# Side-chain substitutions in a minibinder for alkylhydroperoxidase AhpD

Target, the alkylhydroperoxidase AhpD core: MSTEPNTTDTAATRNPEEPPRLDWTEPAPDLYKAMVRLDRVAREGVDPVLLELVKIRASQLNRCAFCLDMHSKDALAAGESVERIVQLSAWQESRHFYTAKEIAALELTEAVTVLTDGFVPDEVYARARAAFDETELARLVGAIIVINAWNRFGVTFRLTPGHYTPGQYQHAH

Starting binder, 82 residues: QRFTESDFFRFFIRVARRAGLNEDEFLDLIDDFEEALEANGLSYSSFSSSEFREFFRRFLEDFFEARGLDDQFDVDDLLSQV

Backbone model:
């Protein structure tokens, strides 16, 4: 699959982009600031590699293309493999690509994201509790909630995927 | 012209996007700006629009220099686009 659109195919082979409904950060920049601050607090003390997997999986479940663009690119820029990213949508069959701690986090992500499809089963919670201490678990649940909130902004306002660029200065080395 | 706190945050978001700042750097921008206001006995209501842009321009120069980014941005060019 091509990693960049072919500039010679602009008119004939790909659908045109759709504009977003609203750039919600313009009328509510204070809300955006609050969301970013919560995001920082929620991720403290949780493995950032694991968190990128959680963010991608939640974004798949919620079908947020804007968030998939961002978090898949951030994961790749941080050294994540294409294989681990692609396998996330089938992680139940691909467990050997992930650690036990990552699997416990992905199970919890499923349950918290698609909440009313079984709530958070006792066995899912028990495996999460075995893998994460109380502080880590609270932060992990917080991070799952935060990515779900970002997903809802992206889907509601139809934010346009495809234009995200990871922080260039962090990778200019 | 009266500037609200939201006007500053909107401006910061635009700057952060054009400079390619990540979310942590965006929060640092805000936190450092608020510290600069406090250190100078200023508030969001202290400025005319031209006074704000000049204060913010100098602030951004210091902000980027402190992070080793001053070689990568022309602050005046950045501000002309926001």

The site combined a helical surface of the target with two loop regions. The helical surface offered nonpolar contacts at P29, Y32, V36, M70 and W150, and positive charge at K33, R37, R40 and R43. One loop carried acidic D23 and E26, and the other ran through Q168 and Y169.

All structures and binding effects described here were computed, and none was measured. Each candidate was built from and compared with the baseline, the best design up to that point.

## Candidate 1: D24→L and Q72→S

In the binder's second helix, D24 formed salt bridges with target R40 and R43. Binder loop residue Q72 lay against target Y169.

The candidate was predicted to bind worse and was dropped. It could not be placed reliably on the target. Leucine cannot pair with arginine, so lost charge pairing was a plausible cause, although Q72→S may have contributed.

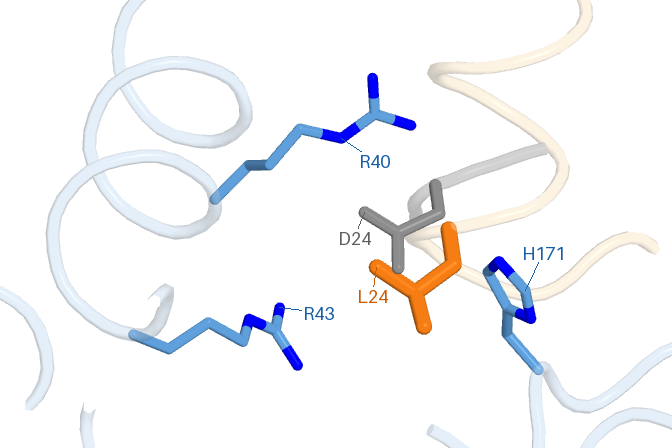
Binder D24→L beside target R40, R43 and H171, with the old side chain gray, the new one orange and target residues blue. The close-ups each come from a single predicted structure, whose polar contacts are dashed; only those that persist from model to model count as bonds in the text.

## Candidate 2: I13→V and Q72→N

Binder I13, in the first helix, rested on target P29 and Y32, while binder Q72 met target Y169.

By the score, this pair was far inferior, and the starting design stayed. No dependable binding arrangement emerged. Each substitution removed one carbon, perhaps leaving the side chains short of the rings they had touched.

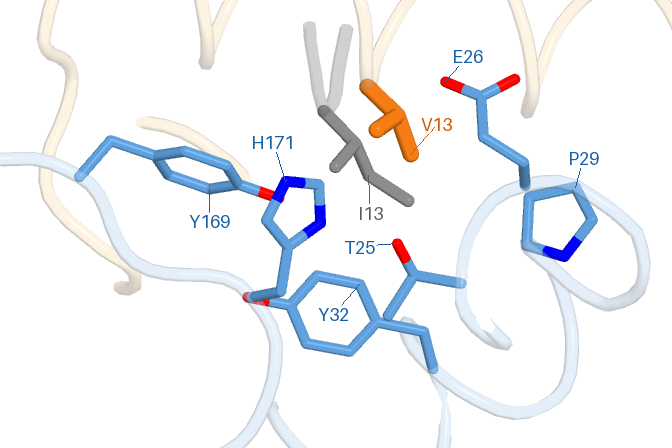
Binder I13→V with target P29, Y32 and nearby residues.

## Candidate 3: R10→K and R14→Y

Both arginines of the binder formed salt bridges from the first helix to target E26. R10 also hydrogen-bonded to that residue's backbone and leaned on target P29.

Predicted binding was far worse, so neither substitution was kept. The binder's placement became uncertain. Tyrosine lacks the charge, and lysine has fewer hydrogen-bond donors than arginine, so the hold on E26 probably suffered.

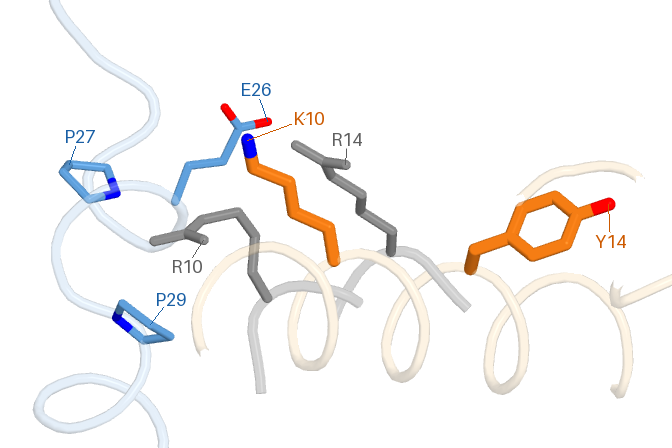
Binder R10→K and R14→Y near target E26, P27 and P29.

## Candidate 4: R14→F and L69→F

Binder R14 paired with target E26, and binder L69, in a loop, touched target Y169.

The candidate was inferior by the score and was set aside. Neither phenylalanine kept a consistent contact with the target. The added rings apparently offered nothing to replace the salt bridge and the leucine contact.

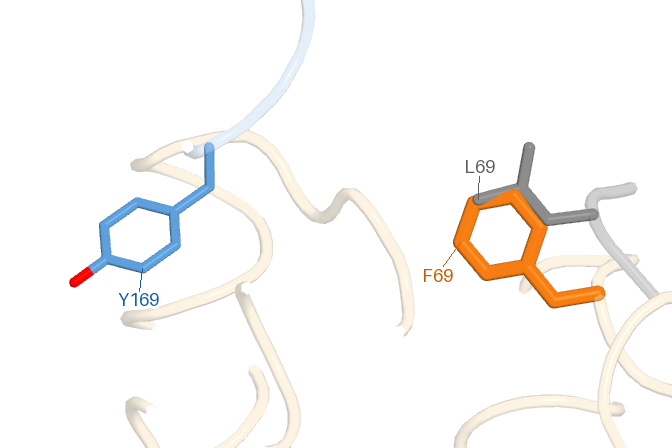
Binder L69→F beside target Y169.

## Candidate 5: E25→L and F26→W

In the binder's second helix, E25 only grazed target Q170, whereas F26 sat against target Y32 and V36.

Predicted binding was essentially unchanged, as was the baseline. Binder L25 reached target Y169, W26 added target K33 to its contacts, and binder E23 gained a hydrogen bond to target Y32. There seemed to be room for a larger ring, though the extra contacts brought no net benefit.

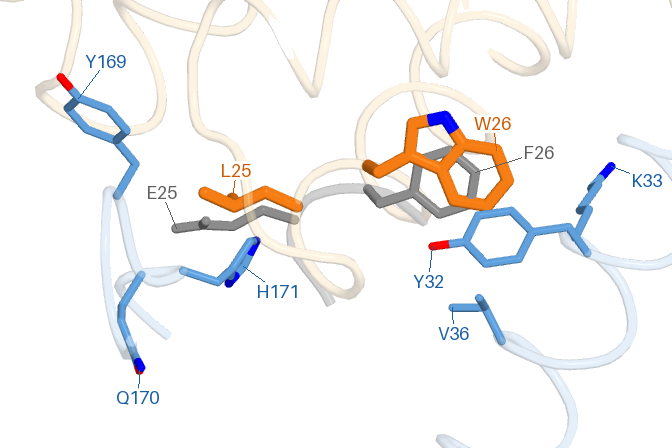
Binder E25→L and F26→W among target Y32, K33, V36 and Y169.

## Candidate 6: R10→Q and I30→R

Binder R10 engaged target E26 and P29. Binder I30, in the second helix, lay along target K33.

This combination was predicted to bind far worse and was discarded. Its position on the target was unresolved. Glutamine could not supply the salt bridge to E26, and the new arginine may have been repelled by K33.

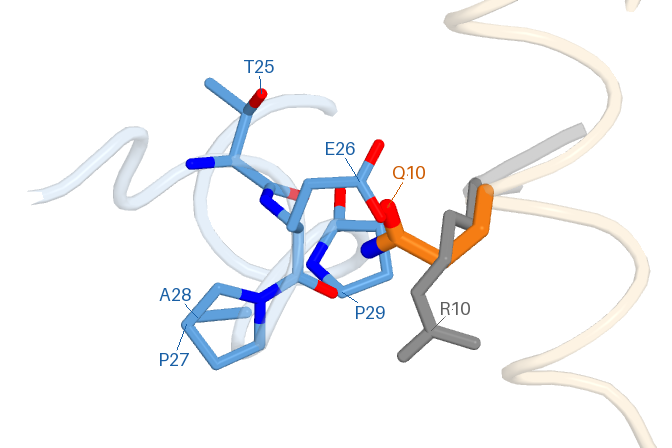
Binder R10→Q, overlaid on the earlier design's pose, near target E26 and P29.

## Candidate 7: R14→V and F26→L

These substitutions replaced the binder's R14, a charge partner for target E26, and its F26, which covered target Y32 and V36.

The score placed the candidate below the baseline, which stood. Binder V14 made no persistent contact, and L26 only brushed Y32. Either the missing salt bridge or the reduced nonpolar contact could have explained the decline.

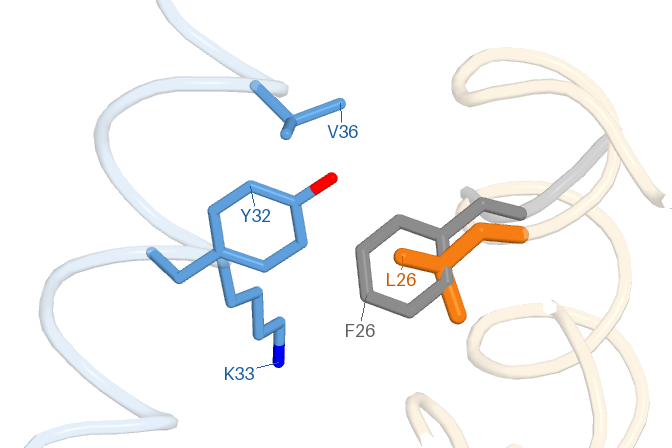
Binder F26→L facing target Y32, K33 and V36.

## Candidate 8: N22→D and E23→D

Binder N22, in the loop before the second helix, skimmed target Q170. Binder E23 touched target V36 but lay near the like charge of target D39.

The pair scored about level with the baseline and was not adopted. Binder D23 still touched V36, now without the close approach to D39, and D22 lightly met target G167 through Y169. Target Y169 gained contacts with binder A16, R17 and L21 but lost binder F73. These shifts apparently amounted to little overall.

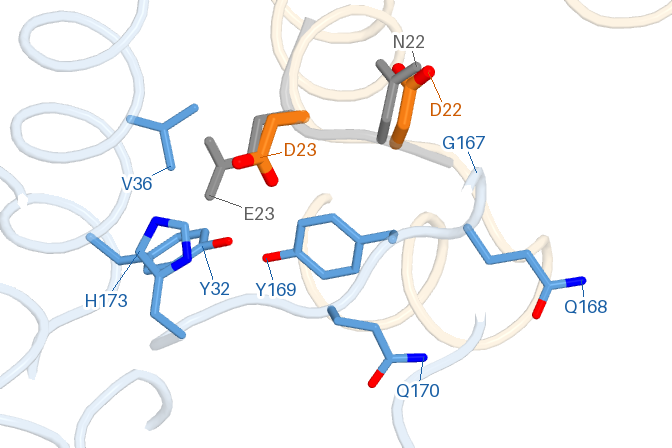
Binder N22→D and E23→D near target V36, G167, Q168 and Y169.

## Candidate 9: E23→R and I30→V

Binder E23 lay on target V36, close to acidic target D39, and binder I30 contacted target K33.

The candidate was predicted to bind far better and became the baseline. Binder R23 kept V36 and extended to target M70 and W150, while V30 retained K33. Elsewhere, binder E25 gained a hydrogen bond to the backbone of target Q168, and binder D31 a salt bridge to target R40, although binder F73 left target Y169.

Arginine's long chain and flat end can lie against nonpolar groups, and its charge would remove the repulsion with D39. That suggested a reason for the gain, but the two substitutions were not tested separately.

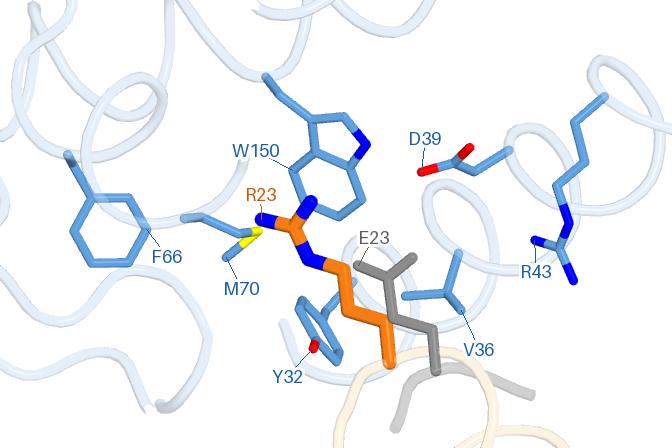
Binder E23→R among target V36, D39, M70 and W150.

## Candidate 10: R23→Q and L69→Q

Binder R23 spanned target V36, M70 and W150. Binder L69 now made only slight contact with target Q168 and Y169.

Binding was predicted to be worse, and the baseline was retained. Binder Q23 touched V36 and hydrogen-bonded to target D39 but no longer reached M70 or W150. Q69 had no lasting contact, and binder E25 lost its hold on the target loop. The result suggested that reach mattered at position 23, beyond simply avoiding a negative charge.

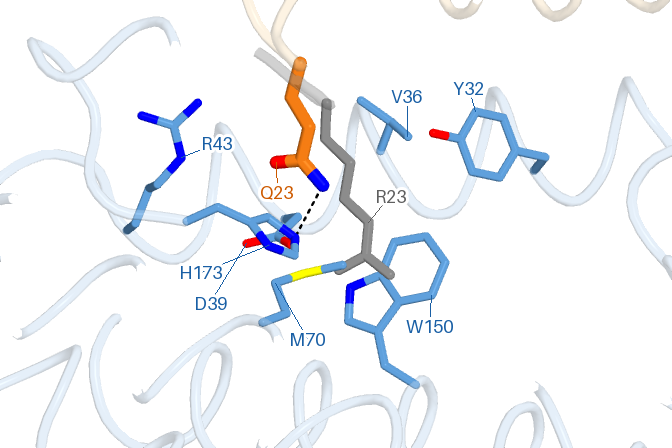
Binder R23→Q with target V36, D39, M70 and W150.

## Candidate 11: R10→F and A19→E

Binder R10 made both polar and nonpolar contacts at target E26 and P29. The backbone of binder A19, in the first helix, hydrogen-bonded to target Q168.

Far inferior by the score, this candidate went no further. Binder F10 still lay against E26 and P29, but without the salt bridge or hydrogen bond, and E19 scarcely met Q168. Binder R17 picked up a salt bridge to E26, which apparently could not offset the lost polar interactions.

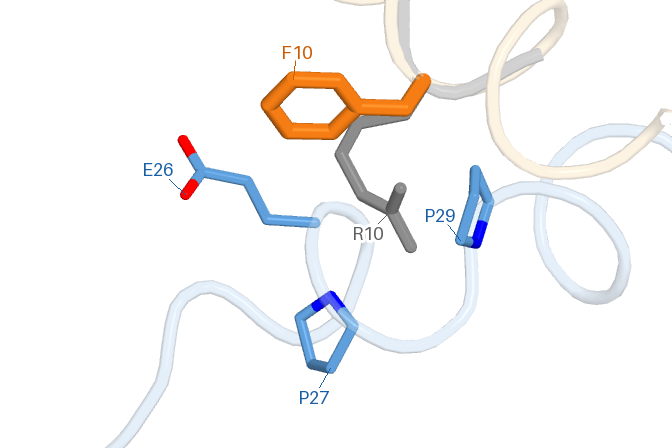
Binder R10→F against target E26, P27 and P29.

## Candidate 12: F26→L and L27→A

Binder F26 contacted target Y32, K33 and V36, and its neighbor L27 contacted target V36, R37 and R40.

The prediction was for far worse binding, leaving the baseline in place. Binder L26 retained only Y32, and A27 hardly reached V36 and R40. The smaller side chains probably left the surface around V36 poorly covered, a loss that a new salt bridge from binder E34 to target R37 did not repair.

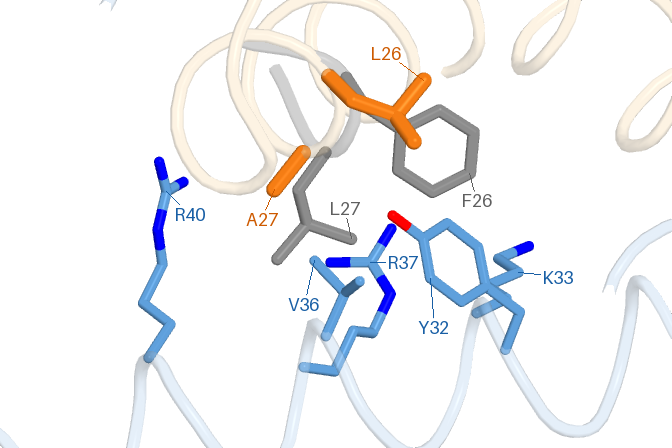
Binder F26→L and L27→A opposite target Y32, K33, V36, R37 and R40.

## Candidate 13: S6→N and L29→I

Binder S6, in the first helix, just grazed target P29 and D30. Binder L29, in the second, had no regular target contact.

The candidate was superior by the score, and both substitutions were carried forward. Binder N6 settled against P29 and D30 and hydrogen-bonded to the D30 backbone, while I29 stayed out of contact. Binder R23 gained target Y32, and binder F26 lost target V36. Asparagine's longer polar side chain plausibly helped, though an indirect effect of I29 could not be excluded.

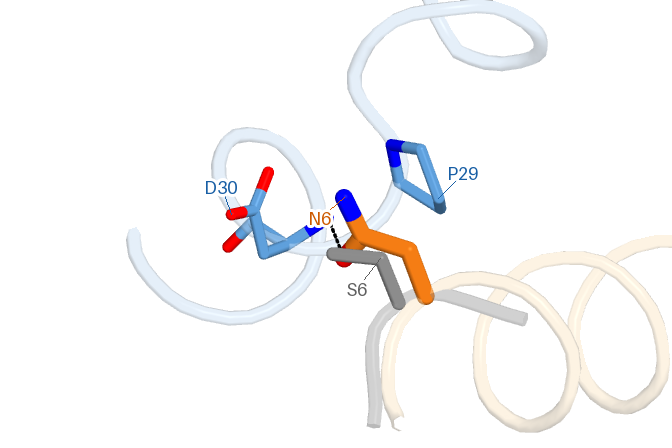
Binder S6→N beside target P29 and D30.

## Candidate 14: F9→L and E38→A

From the first helix, binder F9 touched target P29, D30 and K33. Binder E38, in the second, made no sustained contact.

Predicted binding stayed about the same, so the baseline remained. Binder L9 preserved the phenylalanine's contacts, suggesting that an aromatic ring was not essential there, and A38 did not engage the target. A salt bridge appeared between binder E5 and target K33, while that between binder R10 and target E26 disappeared.

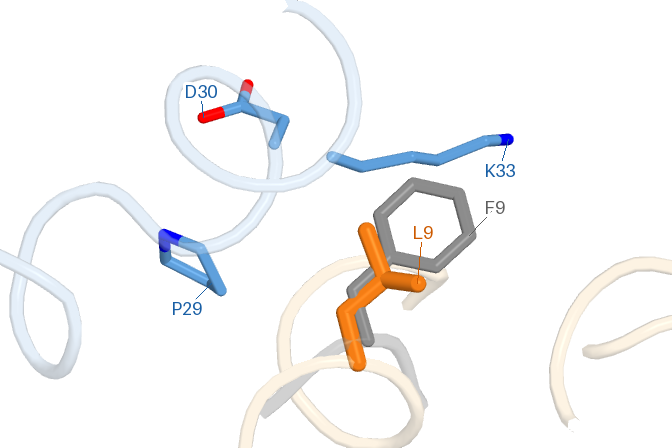
Binder F9→L with target P29, D30 and K33.

## Candidate 15: E25→D and V82→T

Binder E25 now lay along target G167 through Y169, hydrogen-bonding to the backbone of Q168 and Y169. The binder's terminal V82 had no stable target contact.

The candidate was predicted to bind worse and was not kept. Binder D25 only brushed target Y169 and Q170, and T82 made no steady contact. Binder L21 and D28 also lost contacts with that loop, although R23 gained a salt bridge to target D39. Aspartate was probably too short to maintain the backbone hydrogen bonds.

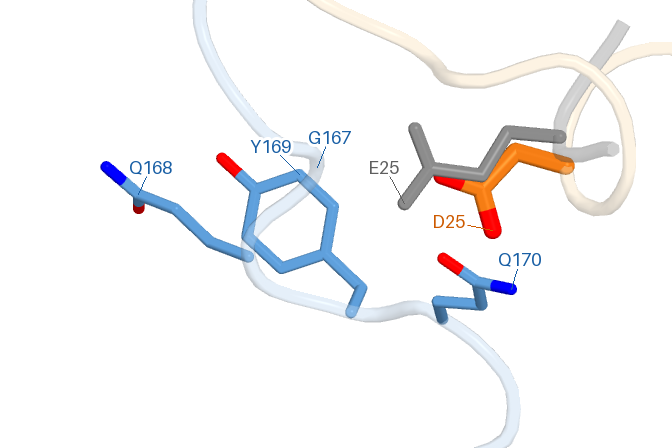
Binder E25→D alongside target G167, Q168, Y169 and Q170.

## The resulting design

Candidate 13 was the best overall: QRFTENDFFRFFIRVARRAGLNRDEFLDIVDDFEEALEANGLSYSSFSSSEFREFFRRFLEDFFEARGLDDQFDVDDLLSQV

It carried S6→N, E23→R, L29→I and I30→V. It was predicted to bind far better than the starting design, and its interface was modelled with confidence.

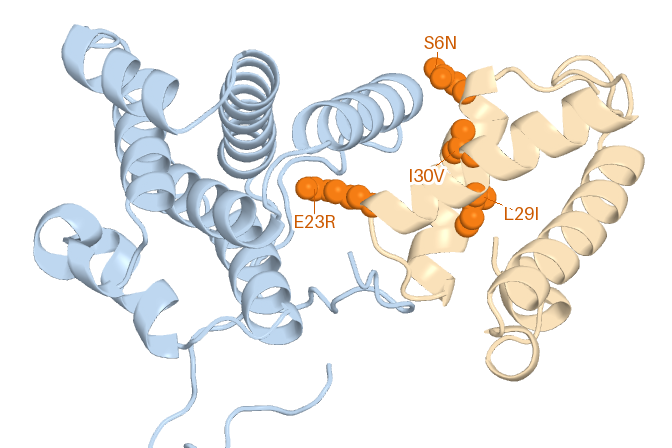
The final complex, with the target pale blue, the binder pale orange and side chains that differ from the start as orange spheres.

## What the target wants from a binder

Because substitutions came in pairs, preferences at single positions remained inferences. On the binder's first helix, the predictions favored arginines at 10 and 14 facing target E26, with R17 paired to target D23. Around target P29, they favored asparagine at 6 and isoleucine at 13, and accepted phenylalanine or leucine at 9.

On the second helix, they favored arginine at 23, reaching target M70 and W150, an aromatic ring at 26 against target Y32, and leucine at 27 over target V36. Binder D24, D28 and D31 complemented target R37, R40 and R43, while a small nonpolar residue at 30 suited target K33. Glutamate at 25 was preferred to aspartate once it engaged the backbone of target Q168 and Y169, although leucine had been tolerated there earlier.

The predictions argued against removing the charge partners of target E26 and R40, shrinking binder residues 13, 26 or 27, and placing like charges beside target D39 or K33.